The target was a bacterial regulatory protein of the ArsR family, from Pseudomonadota.

Target sequence: MKLANIIDFQKALGDETRIRILMVIYQHQLCLCHLAHIFKLANSTLSKHLDILRRNGFIHKRKQGRFHYFYFNSAYQQQLNWLFDILADDEIIQSDQKLVKQLIAQELEHLPEIHAKENIL

Starting antibody Fv, numbered sequentially along each chain: VH: QVQLVQSGAEVKKPGASVKVSCKGSGYIFTILYMHWVRQAPGQRLEWIGEIDVKDGEAKYNQKFKGRVTLTVDISASTAYMELSSLRSEDTAVYYCAREVPLALLFLSFYIWGQGTLVTVSS VL: DVVMTQSPLSLPVTPGEPASISCRSSQSLLGDGGISDLNWYLQKPGQSPQLLIYGASYRASGVPDRFSGSGSGTDFTLKISRVEAEDVGVYYCMQDHEDPLTFGQGTKVEIK

Co-folded model of the target and the binder:
């Protein structure tokens, strides 16, 4: 990794909203619709944050049907474990995780057989 | 427990308009799109359009653009489809339906309303 | 528009026998995740359509395992391993790959 790449890497993490997005996507593959609900951001603002994270290699995007899903780049796991460990008990991060878990649970409560298949994928 | 309940059957004359409502319950209303689909007697299912229930942005099948308006009232958890300049060929059952976007995949039209018969006759 | 073509359009069956319905799309439905954006619905007489299969091959919640979907890209098949009386109705394929969303013509499955 070159010096310029490390600088861009650090600048991408230098935003509270982007850290919160990354912490959520680290554990869950989510669509833009889920992220917009969780962070209560306009789609355009959220897309700018996601684009910064994606351009710097933290996350990937895939299109399935009409939805864009975002998922963590596992190649960065070792480089980011320190961040995930440090923030595990942060109140803001835990509140975000609670919202994600509530959202997933509400969807799965009405679709129990899909839960098994969707979690494997 | 997850339900879409539509307004009742309507009889209209040619040239009139109709507005069908679709009320959702049992899940987070604002995450998903509401879709509208129709089925004329003996015909295939036909997609009319969709509305993003969070921001009210709609997309339409080009066949219906100009005659159909989709709206949403978030506070009432209700979506509306209005079709204007009705013709006899608009006689159909109109359905609302929802996607369920899960963390890994999504389910297109997993949840359907009961349907609303719209009859257009002189 | 993506054209969806089903065959047969009418399928009389004897209970206990297998049934097979074909669906072909005018263009590939393959998504970036390697899953085809193809869905199957059953509309029983007097009812709303109900989802049977999504992503070409995944059974929706509550759907019996006698229903199976297969295929990828442009050619898809719904199979019923042993037809039961409750399986009568019209079966539709639908693509959710791009706008406008489009359905096949339907396949009417009926006893005898």
């Amino acid at each position: 990794m070159k010096l310029a790449n490390i600088i861009d890497f650090q600048k991408a993490l230098g935003d509270e909203t982007r850290i919160r997005i990354l912490m959520v996507i680290y554990q869950h593959q989510l669509c833009l619709c889920h992220l917009a609900h969780i962070f209560k951001l306009a789609n355009s603002t959220l897309s700018k944050h996601l684009d910064i994270l994606r351009r710097n290699g933290f996350i990937h995007k895939r299109k399935q049907g009409r939805f864009h899903y975002f998922y963590f780049n596992s190649a960065y796991q070792q480089q980011l474990n320190w961040l995930f460990d440090i923030l595990a008990d942060d109140e803001i991060i835990q509140s975000d995780q609670k919202l994600v878990k509530q959202l997933i649970a509400q969807e799965l409560e009405h679709l129990p057989e899909i839960h098994a298949k969707e979690n494997i994928l | 427990q997850v339900q879409l309940v539509q307004s009742g059957a309507e009889v209209k004359k040619p040239g009139a308009s109709v507005k069908v409502s679709c009320k959702g319950s049992g899940y987070i209303f604002t995450i998903l799109y509401m879709h509208w689909v129709r089925q004329a007697p003996g015909q295939r299912l036909e997609w009319i359009g969709e509305i993003d229930v969070k921001d009210g942005e709609a997309k339409y099948n080009q066949k219906f653009k100009g005659r159909v308006t989709l709206t949403v009232d978030i506070s009432a958890s209700t979506a509306y489809m209005e079709l204007s300049s009705l013709r006899s060929e608009d006689t159909a059952v109109y359905y609302c339906a929802r996607e369920v976007p899960l963390a890994l995949l999504f389910l297109s039209f997993y949840i359907w309303g009961q349907g609303t018969l719209v009859t257009v006759s002189s | 528009d993506v054209v969806m073509t089903q065959s047969p359009l009418s399928l009389p069956v004897t209970p206990g026998e297998p049934a097979s319905i074909s669906c072909r799309s005018s263009q590939s439905l393959l998504g970036d995740g390697g899953i085809s954006d193809l869905n199957w619905y059953l509309q029983k007489p007097g009812q709303s359509p109900q989802l049977l299969i999504y992503g070409a091959s995944y059974r929706a919640s509550g759907v019996p395992d006698r229903f199976s979907g297969s295929g990828s890209g442009t050619d898809f098949t719904l199979k019923i391993s042993r037809v039961e009386a409750e399986d009568v109705g019209v079966y539709y394929c639908m693509q959710d790959h791009e706008d406008p969303l489009t359905f096949g013509q339907g396949t009417k499955v009926e006893i005898k």

All structures and outcomes below were computed rather than measured, and real binding may differ.

## Trial 1: VH I31L

With VH I31L in the sequence, predicted affinity was about that of the starting design, which remained the reference (the best design so far). In CDR-H1, Ile31 had packed against target His37 and Leu103. Leucine kept His37 and exchanged Leu103 for target His34, apparently an even trade between side chains of equal size.

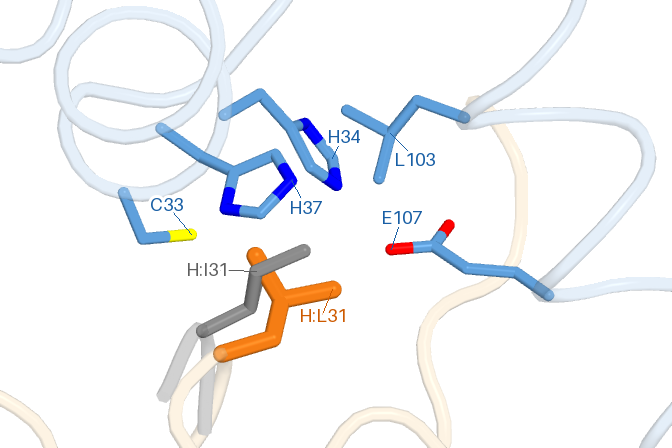
VH I31L with target Cys33, His34, His37, Leu103 and Glu107, showing the old side chain in gray, the new one in orange and the target residues in blue. Dashes in these pictures mark polar contacts in a single prediction; the description keeps to bonds found in a majority of the models.

## Trial 2: VH P101L

Introducing VH P101L left the modelled affinity essentially unchanged. Pro101 in CDR-H3 had rested on target His34, whereas leucine also reached target Cys31, Cys33, Phe67 and Tyr69. The contacts did not explain why this broader packing brought no benefit, and proline stayed.

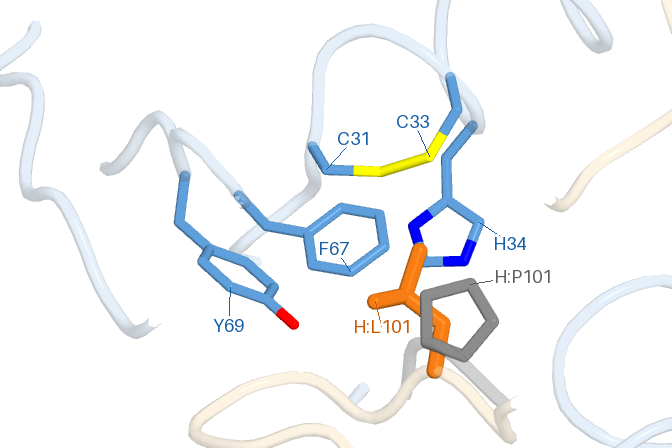
VH P101L among target Cys31, Cys33, His34, Phe67 and Tyr69.

## Trial 3: VL S61N

VL S61N was flagged as probably indistinguishable from the reference in predicted binding. Both serine and asparagine at this CDR-L2 position lay against target Ile114. A hydrocarbon side chain offers an amide no hydrogen-bonding partner, which may be why nothing was gained. Serine was retained.

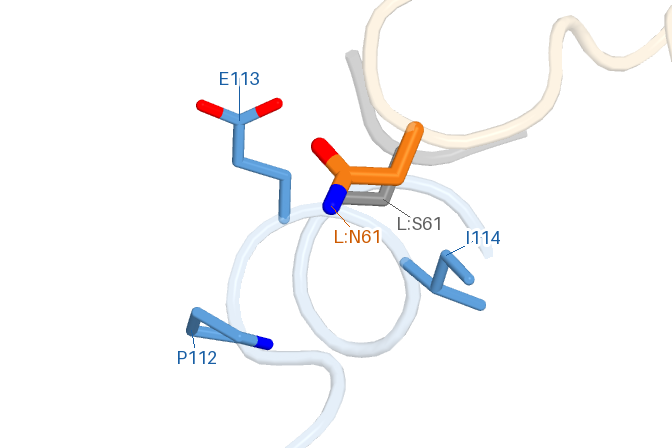
VL S61N beside target Pro112, Glu113 and Ile114.

## Trial 4: VH L104H

Following VH L104H, the target was expected to be bound about as well as by the reference. Leu104 in CDR-H3 had contacted target Gln29, Glu118, Ile120 and Leu121. Histidine gave up that packing, touched target Asn119 and hydrogen-bonded to the Glu118 backbone, while its own backbone kept the bond to target Arg62. The new polar contact may have offset the lost packing. Leucine stayed.

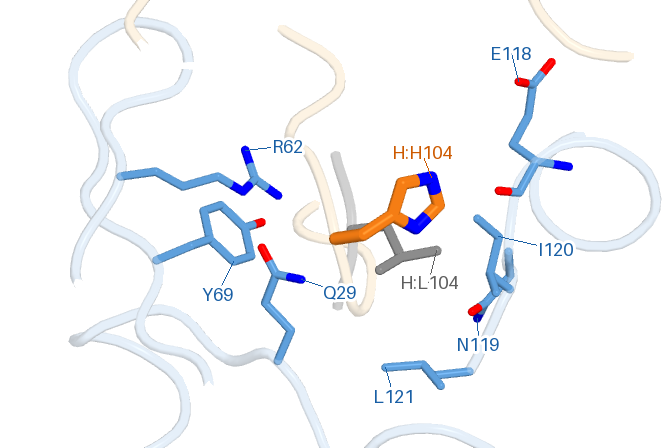
VH L104H with target Gln29, Arg62, Tyr69 and Glu118 through Leu121.

## Trial 5: VH I28V

Once VH I28V was in place, computed affinity was much the same. Ile28 in CDR-H1 had leaned on target His37, but the shorter valine found no lasting partner. Elsewhere, VH Asp52 gained a hydrogen bond to target Asn43. Either the lost contact mattered little or the new bond compensated, and the reference kept isoleucine.

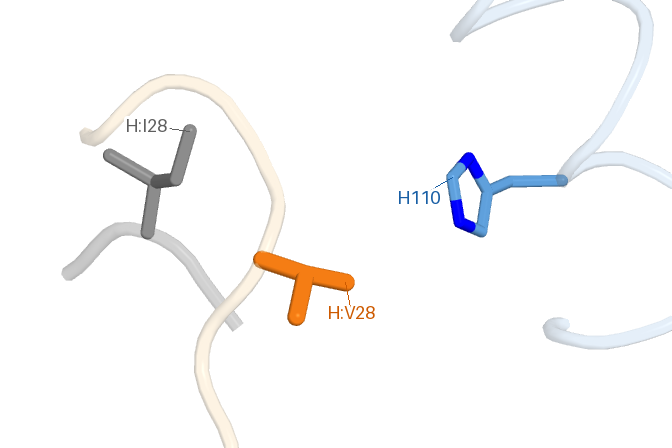
VH I28V with target His110, the old binder laid onto the new pose.

## Trial 6: VH L102M

Introducing VH L102M made no clear difference to predicted affinity. Methionine preserved this CDR-H3 position's backbone hydrogen bond to target Tyr69 and its packing with target Glu107 and Ile114, and added His115. Either hydrophobic side chain appeared to serve, and the substitution was not carried forward.

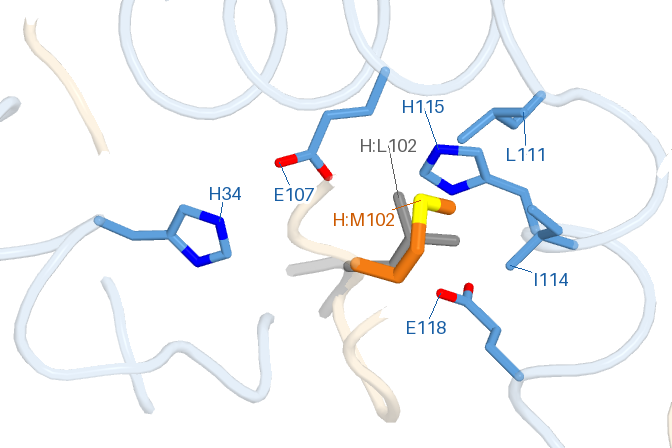
VH L102M near target Glu107, Leu111, Ile114 and His115.

## Trial 7: VH Y110F

VH Y110F came out probably level with the reference in modelled binding. Tyr110 in CDR-H3 had sat against target Leu111, whereas phenylalanine, lacking the hydroxyl, made no consistent contact. VH Leu104 also lost its backbone hydrogen bond to target Arg62. Neither interaction seemed essential in this setting, and tyrosine remained.

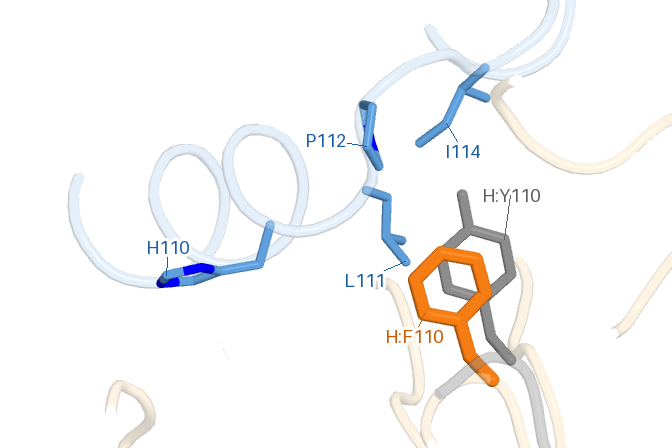
VH Y110F alongside target His110, Leu111, Pro112 and Ile114.

## Trial 8: VH E99S and VH F106G

Following VH E99S and VH F106G together, the target was predicted to be bound better than by the reference. In CDR-H3, Glu99 had packed against target Phe67, and Phe106 against target Phe67 and Tyr69. Ser99 had no stable contact, and Gly106 only grazed target Gln64, Gly65 and Tyr69.

New packing appeared elsewhere: VH Tyr27 with target Gln106, VH Tyr33 with target Cys33, and VH Val100 with target Glu107. Removing a charge and a bulky ring from beside target Phe67 may have let the loops settle more comfortably, although neither substitution could be credited alone. Both entered the reference.

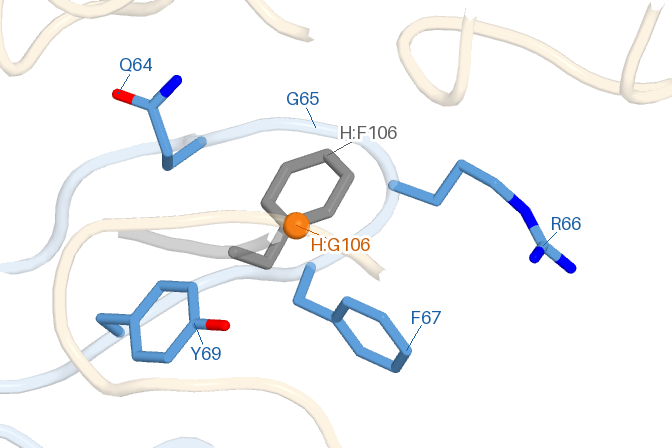
VH F106G with target Gln64, Gly65, Arg66, Phe67 and Tyr69.

## Trial 9: VL D99Q

Once VL D99Q was in the sequence, predicted affinity was lower. Asp99 in CDR-L3 had formed a salt bridge with target Arg66; neutral glutamine still lay against the arginine but could not pair with its charge. Packing also changed elsewhere. VH Val2 gained target His110 and VH Pro101 gained target Cys31 and His34, while VH Tyr27 lost target Gln106 and VH Leu104 lost target Ile114 and Glu118. The missing salt bridge was the simplest explanation, and aspartate was kept.

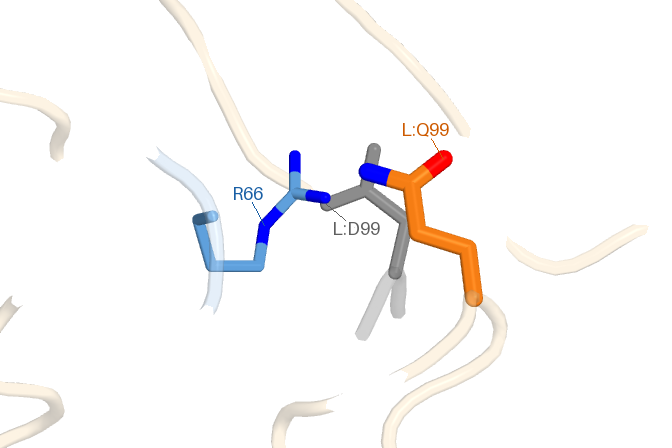
VL D99Q beside target Arg66.

## Trial 10: VH F109Y

Introducing VH F109Y increased the computed affinity. Phe109 in CDR-H3 had made no persistent contact, whereas tyrosine met target His110 and Leu111, and the binder shifted on the target. VH Ile28, Ile31 and His35 picked up target His37, Cys33 and Arg66, respectively, while the three packing contacts gained in trial 8 disappeared.

The added hydroxyl showed no hydrogen bond to the target, so the benefit may have come from ring packing and the altered pose. This variant became the reference.

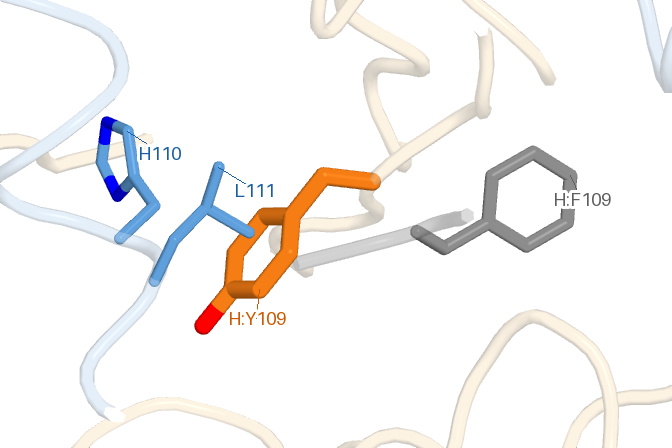
VH F109Y with target His110 and Leu111, the old binder superimposed on the new pose.

## Trial 11: VH L32G

VH L32G was flagged as far tighter than the reference in predicted binding. Leu32 in CDR-H1 had lacked a steady partner on the target, and glycine only brushed target Cys33 and Phe67. VH Ile28 also lost a contact with target Gln106. These contacts did not account for so large a gain. Glycine may have relieved crowding or allowed a backbone shape that leucine disfavors. It was carried forward.

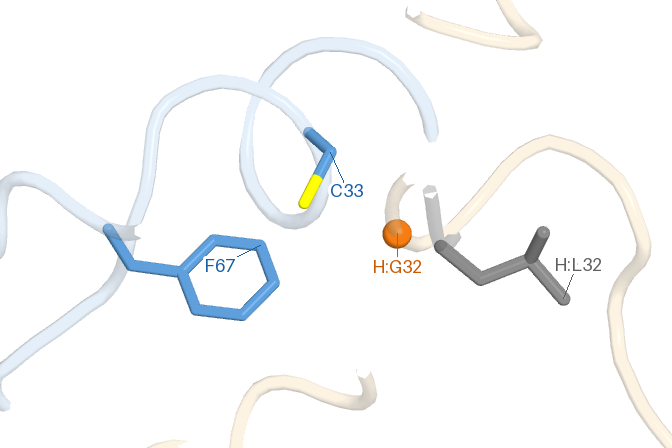
VH L32G near target Cys33 and Phe67.

## Trial 12: VH I31L beside Gly32

Following VH I31L in this newer background, the target was expected to be held about as well as by the reference. Ile31 had touched target His34, His37 and Leu103, while leucine touched target Cys33 and His34. VH Pro101 gained target Cys33, and VH Leu104 gained target Ile120. Packing again seemed redistributed without net benefit, and isoleucine stayed.

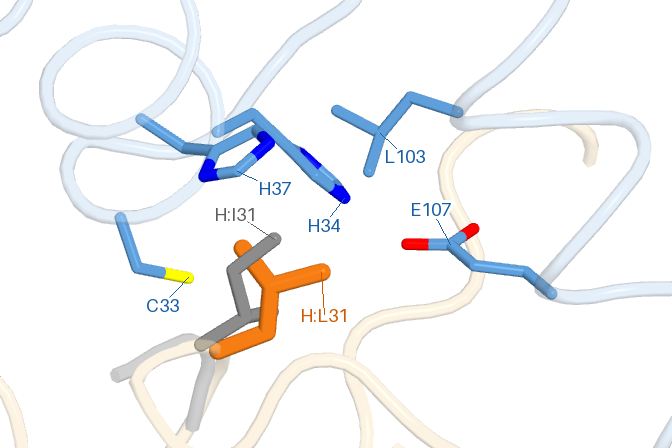
VH I31L among target Cys33, His34, His37, Leu103 and Glu107.

## Trial 13: VH A103I

With VH A103I in the sequence, modelled affinity was higher. Ala103 in CDR-H3 had engaged target Gln29 and Glu107 through backbone hydrogen bonds. Isoleucine kept these and packed against target Leu30, His34, Leu103 and Ile104, plausibly filling a largely hydrophobic space that a methyl group could not. The backbones of VH Pro101 and Leu104 also gained hydrogen bonds to target His34 and Glu107, respectively. The substitution joined the reference.

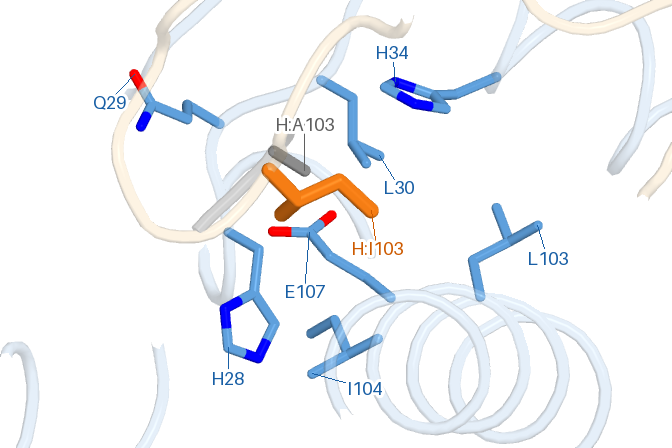
VH A103I with target Gln29, Leu30, His34, Leu103, Ile104 and Glu107.

## Trial 14: VH K54H

Introducing VH K54H left predicted affinity about where it was. Both residues at this CDR-H2 position contacted target Ala36. Histidine added a hydrogen bond to the backbone of target Leu41, and VH Asp55 gained packing with target Asn43. Such polar contacts may only have replaced interactions with water. Lysine was retained.

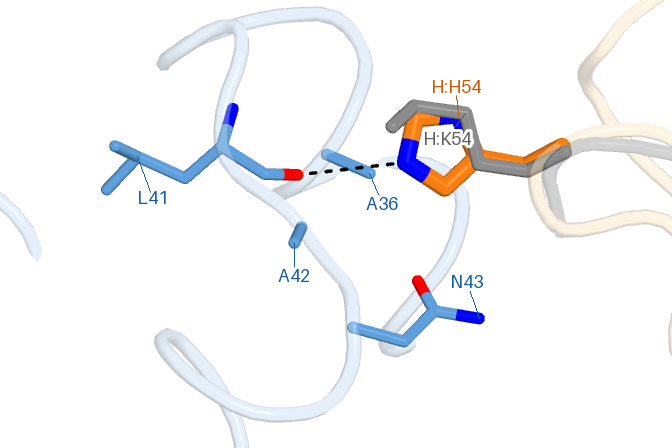
VH K54H near target Ala36, Leu41, Ala42 and Asn43.

## Trial 15: VH I31L with VH Ile103 present

VH I31L was again probably indistinguishable from the reference in computed binding. Leucine kept target His34 and traded His37 and Leu103 for Cys33, while VH Pro101 gained target Tyr69. The two isomers thus appeared interchangeable in all three backgrounds, and the reference stood.

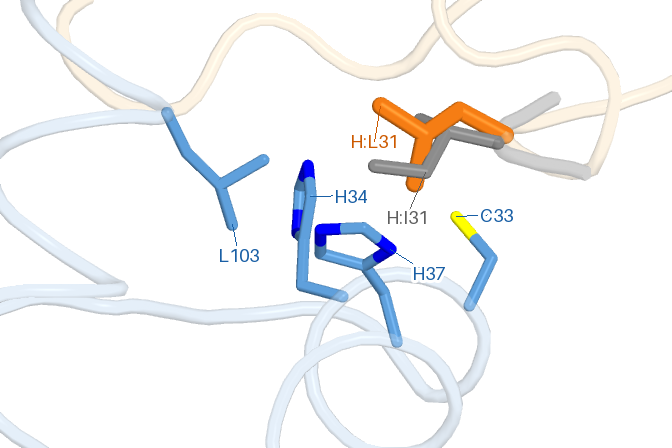
VH I31L beside target Cys33, His34, His37 and Leu103.

## The resulting design

The best design overall came from trial 13 and carried VH L32G, E99S, A103I, F106G and F109Y, with VL unchanged. It was predicted to bind far better than the starting design, and its interface was modelled with confidence.

Final sequence: VH: QVQLVQSGAEVKKPGASVKVSCKGSGYIFTIGYMHWVRQAPGQRLEWIGEIDVKDGEAKYNQKFKGRVTLTVDISASTAYMELSSLRSEDTAVYYCARSVPLILLGLSYYIWGQGTLVTVSS VL: DVVMTQSPLSLPVTPGEPASISCRSSQSLLGDGGISDLNWYLQKPGQSPQLLIYGASYRASGVPDRFSGSGSGTDFTLKISRVEAEDVGVYYCMQDHEDPLTFGQGTKVEIK

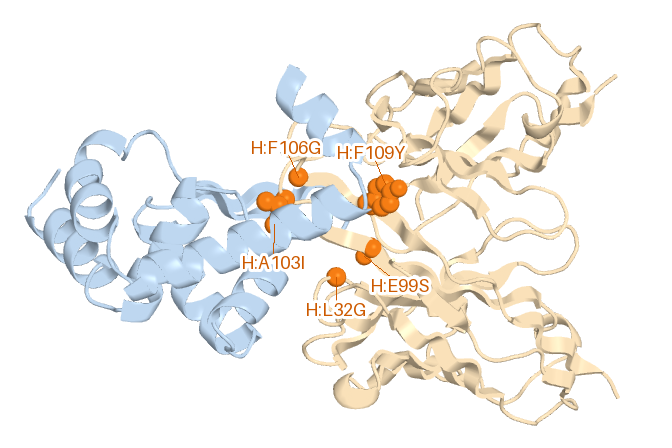
The whole final complex, with the target in pale blue, the binder in pale orange and the side chains that differ from the start as orange spheres.

## What this target wanted from a binder

The predictions favored a largely hydrophobic CDR-H3 secured by backbone hydrogen bonds to target Gln29, His34, Tyr69 and Glu107. Isoleucine was preferred to alanine at VH 103, against target Leu30, His34, Leu103 and Ile104, and tyrosine to phenylalanine at VH 109, against target Leu111. VH Leu102, Leu104 and Leu105 covered the target stretch from Ile104 to Glu118, while aliphatic residues at VH 28 and 31 met the helix bearing target His34 and His37.

The target segment from Arg62 to Arg66 called for polar partners. VL Asp32 and Asp37 supplied hydrogen bonds there, and VL Asp99 and VH Glu50 formed salt bridges with target Arg66. Only VL Asp99 was tested, and that result argued against removing its charge.

The predictions also favored avoiding bulk near target Phe67, with glycine at VH 32 and, as a pair, serine at VH 99 and glycine at VH 106. Extra contacts alone were a poor guide: those added at VH 54, 101 and 102 left predicted affinity about the same, whereas the largest gain came from removing a side chain.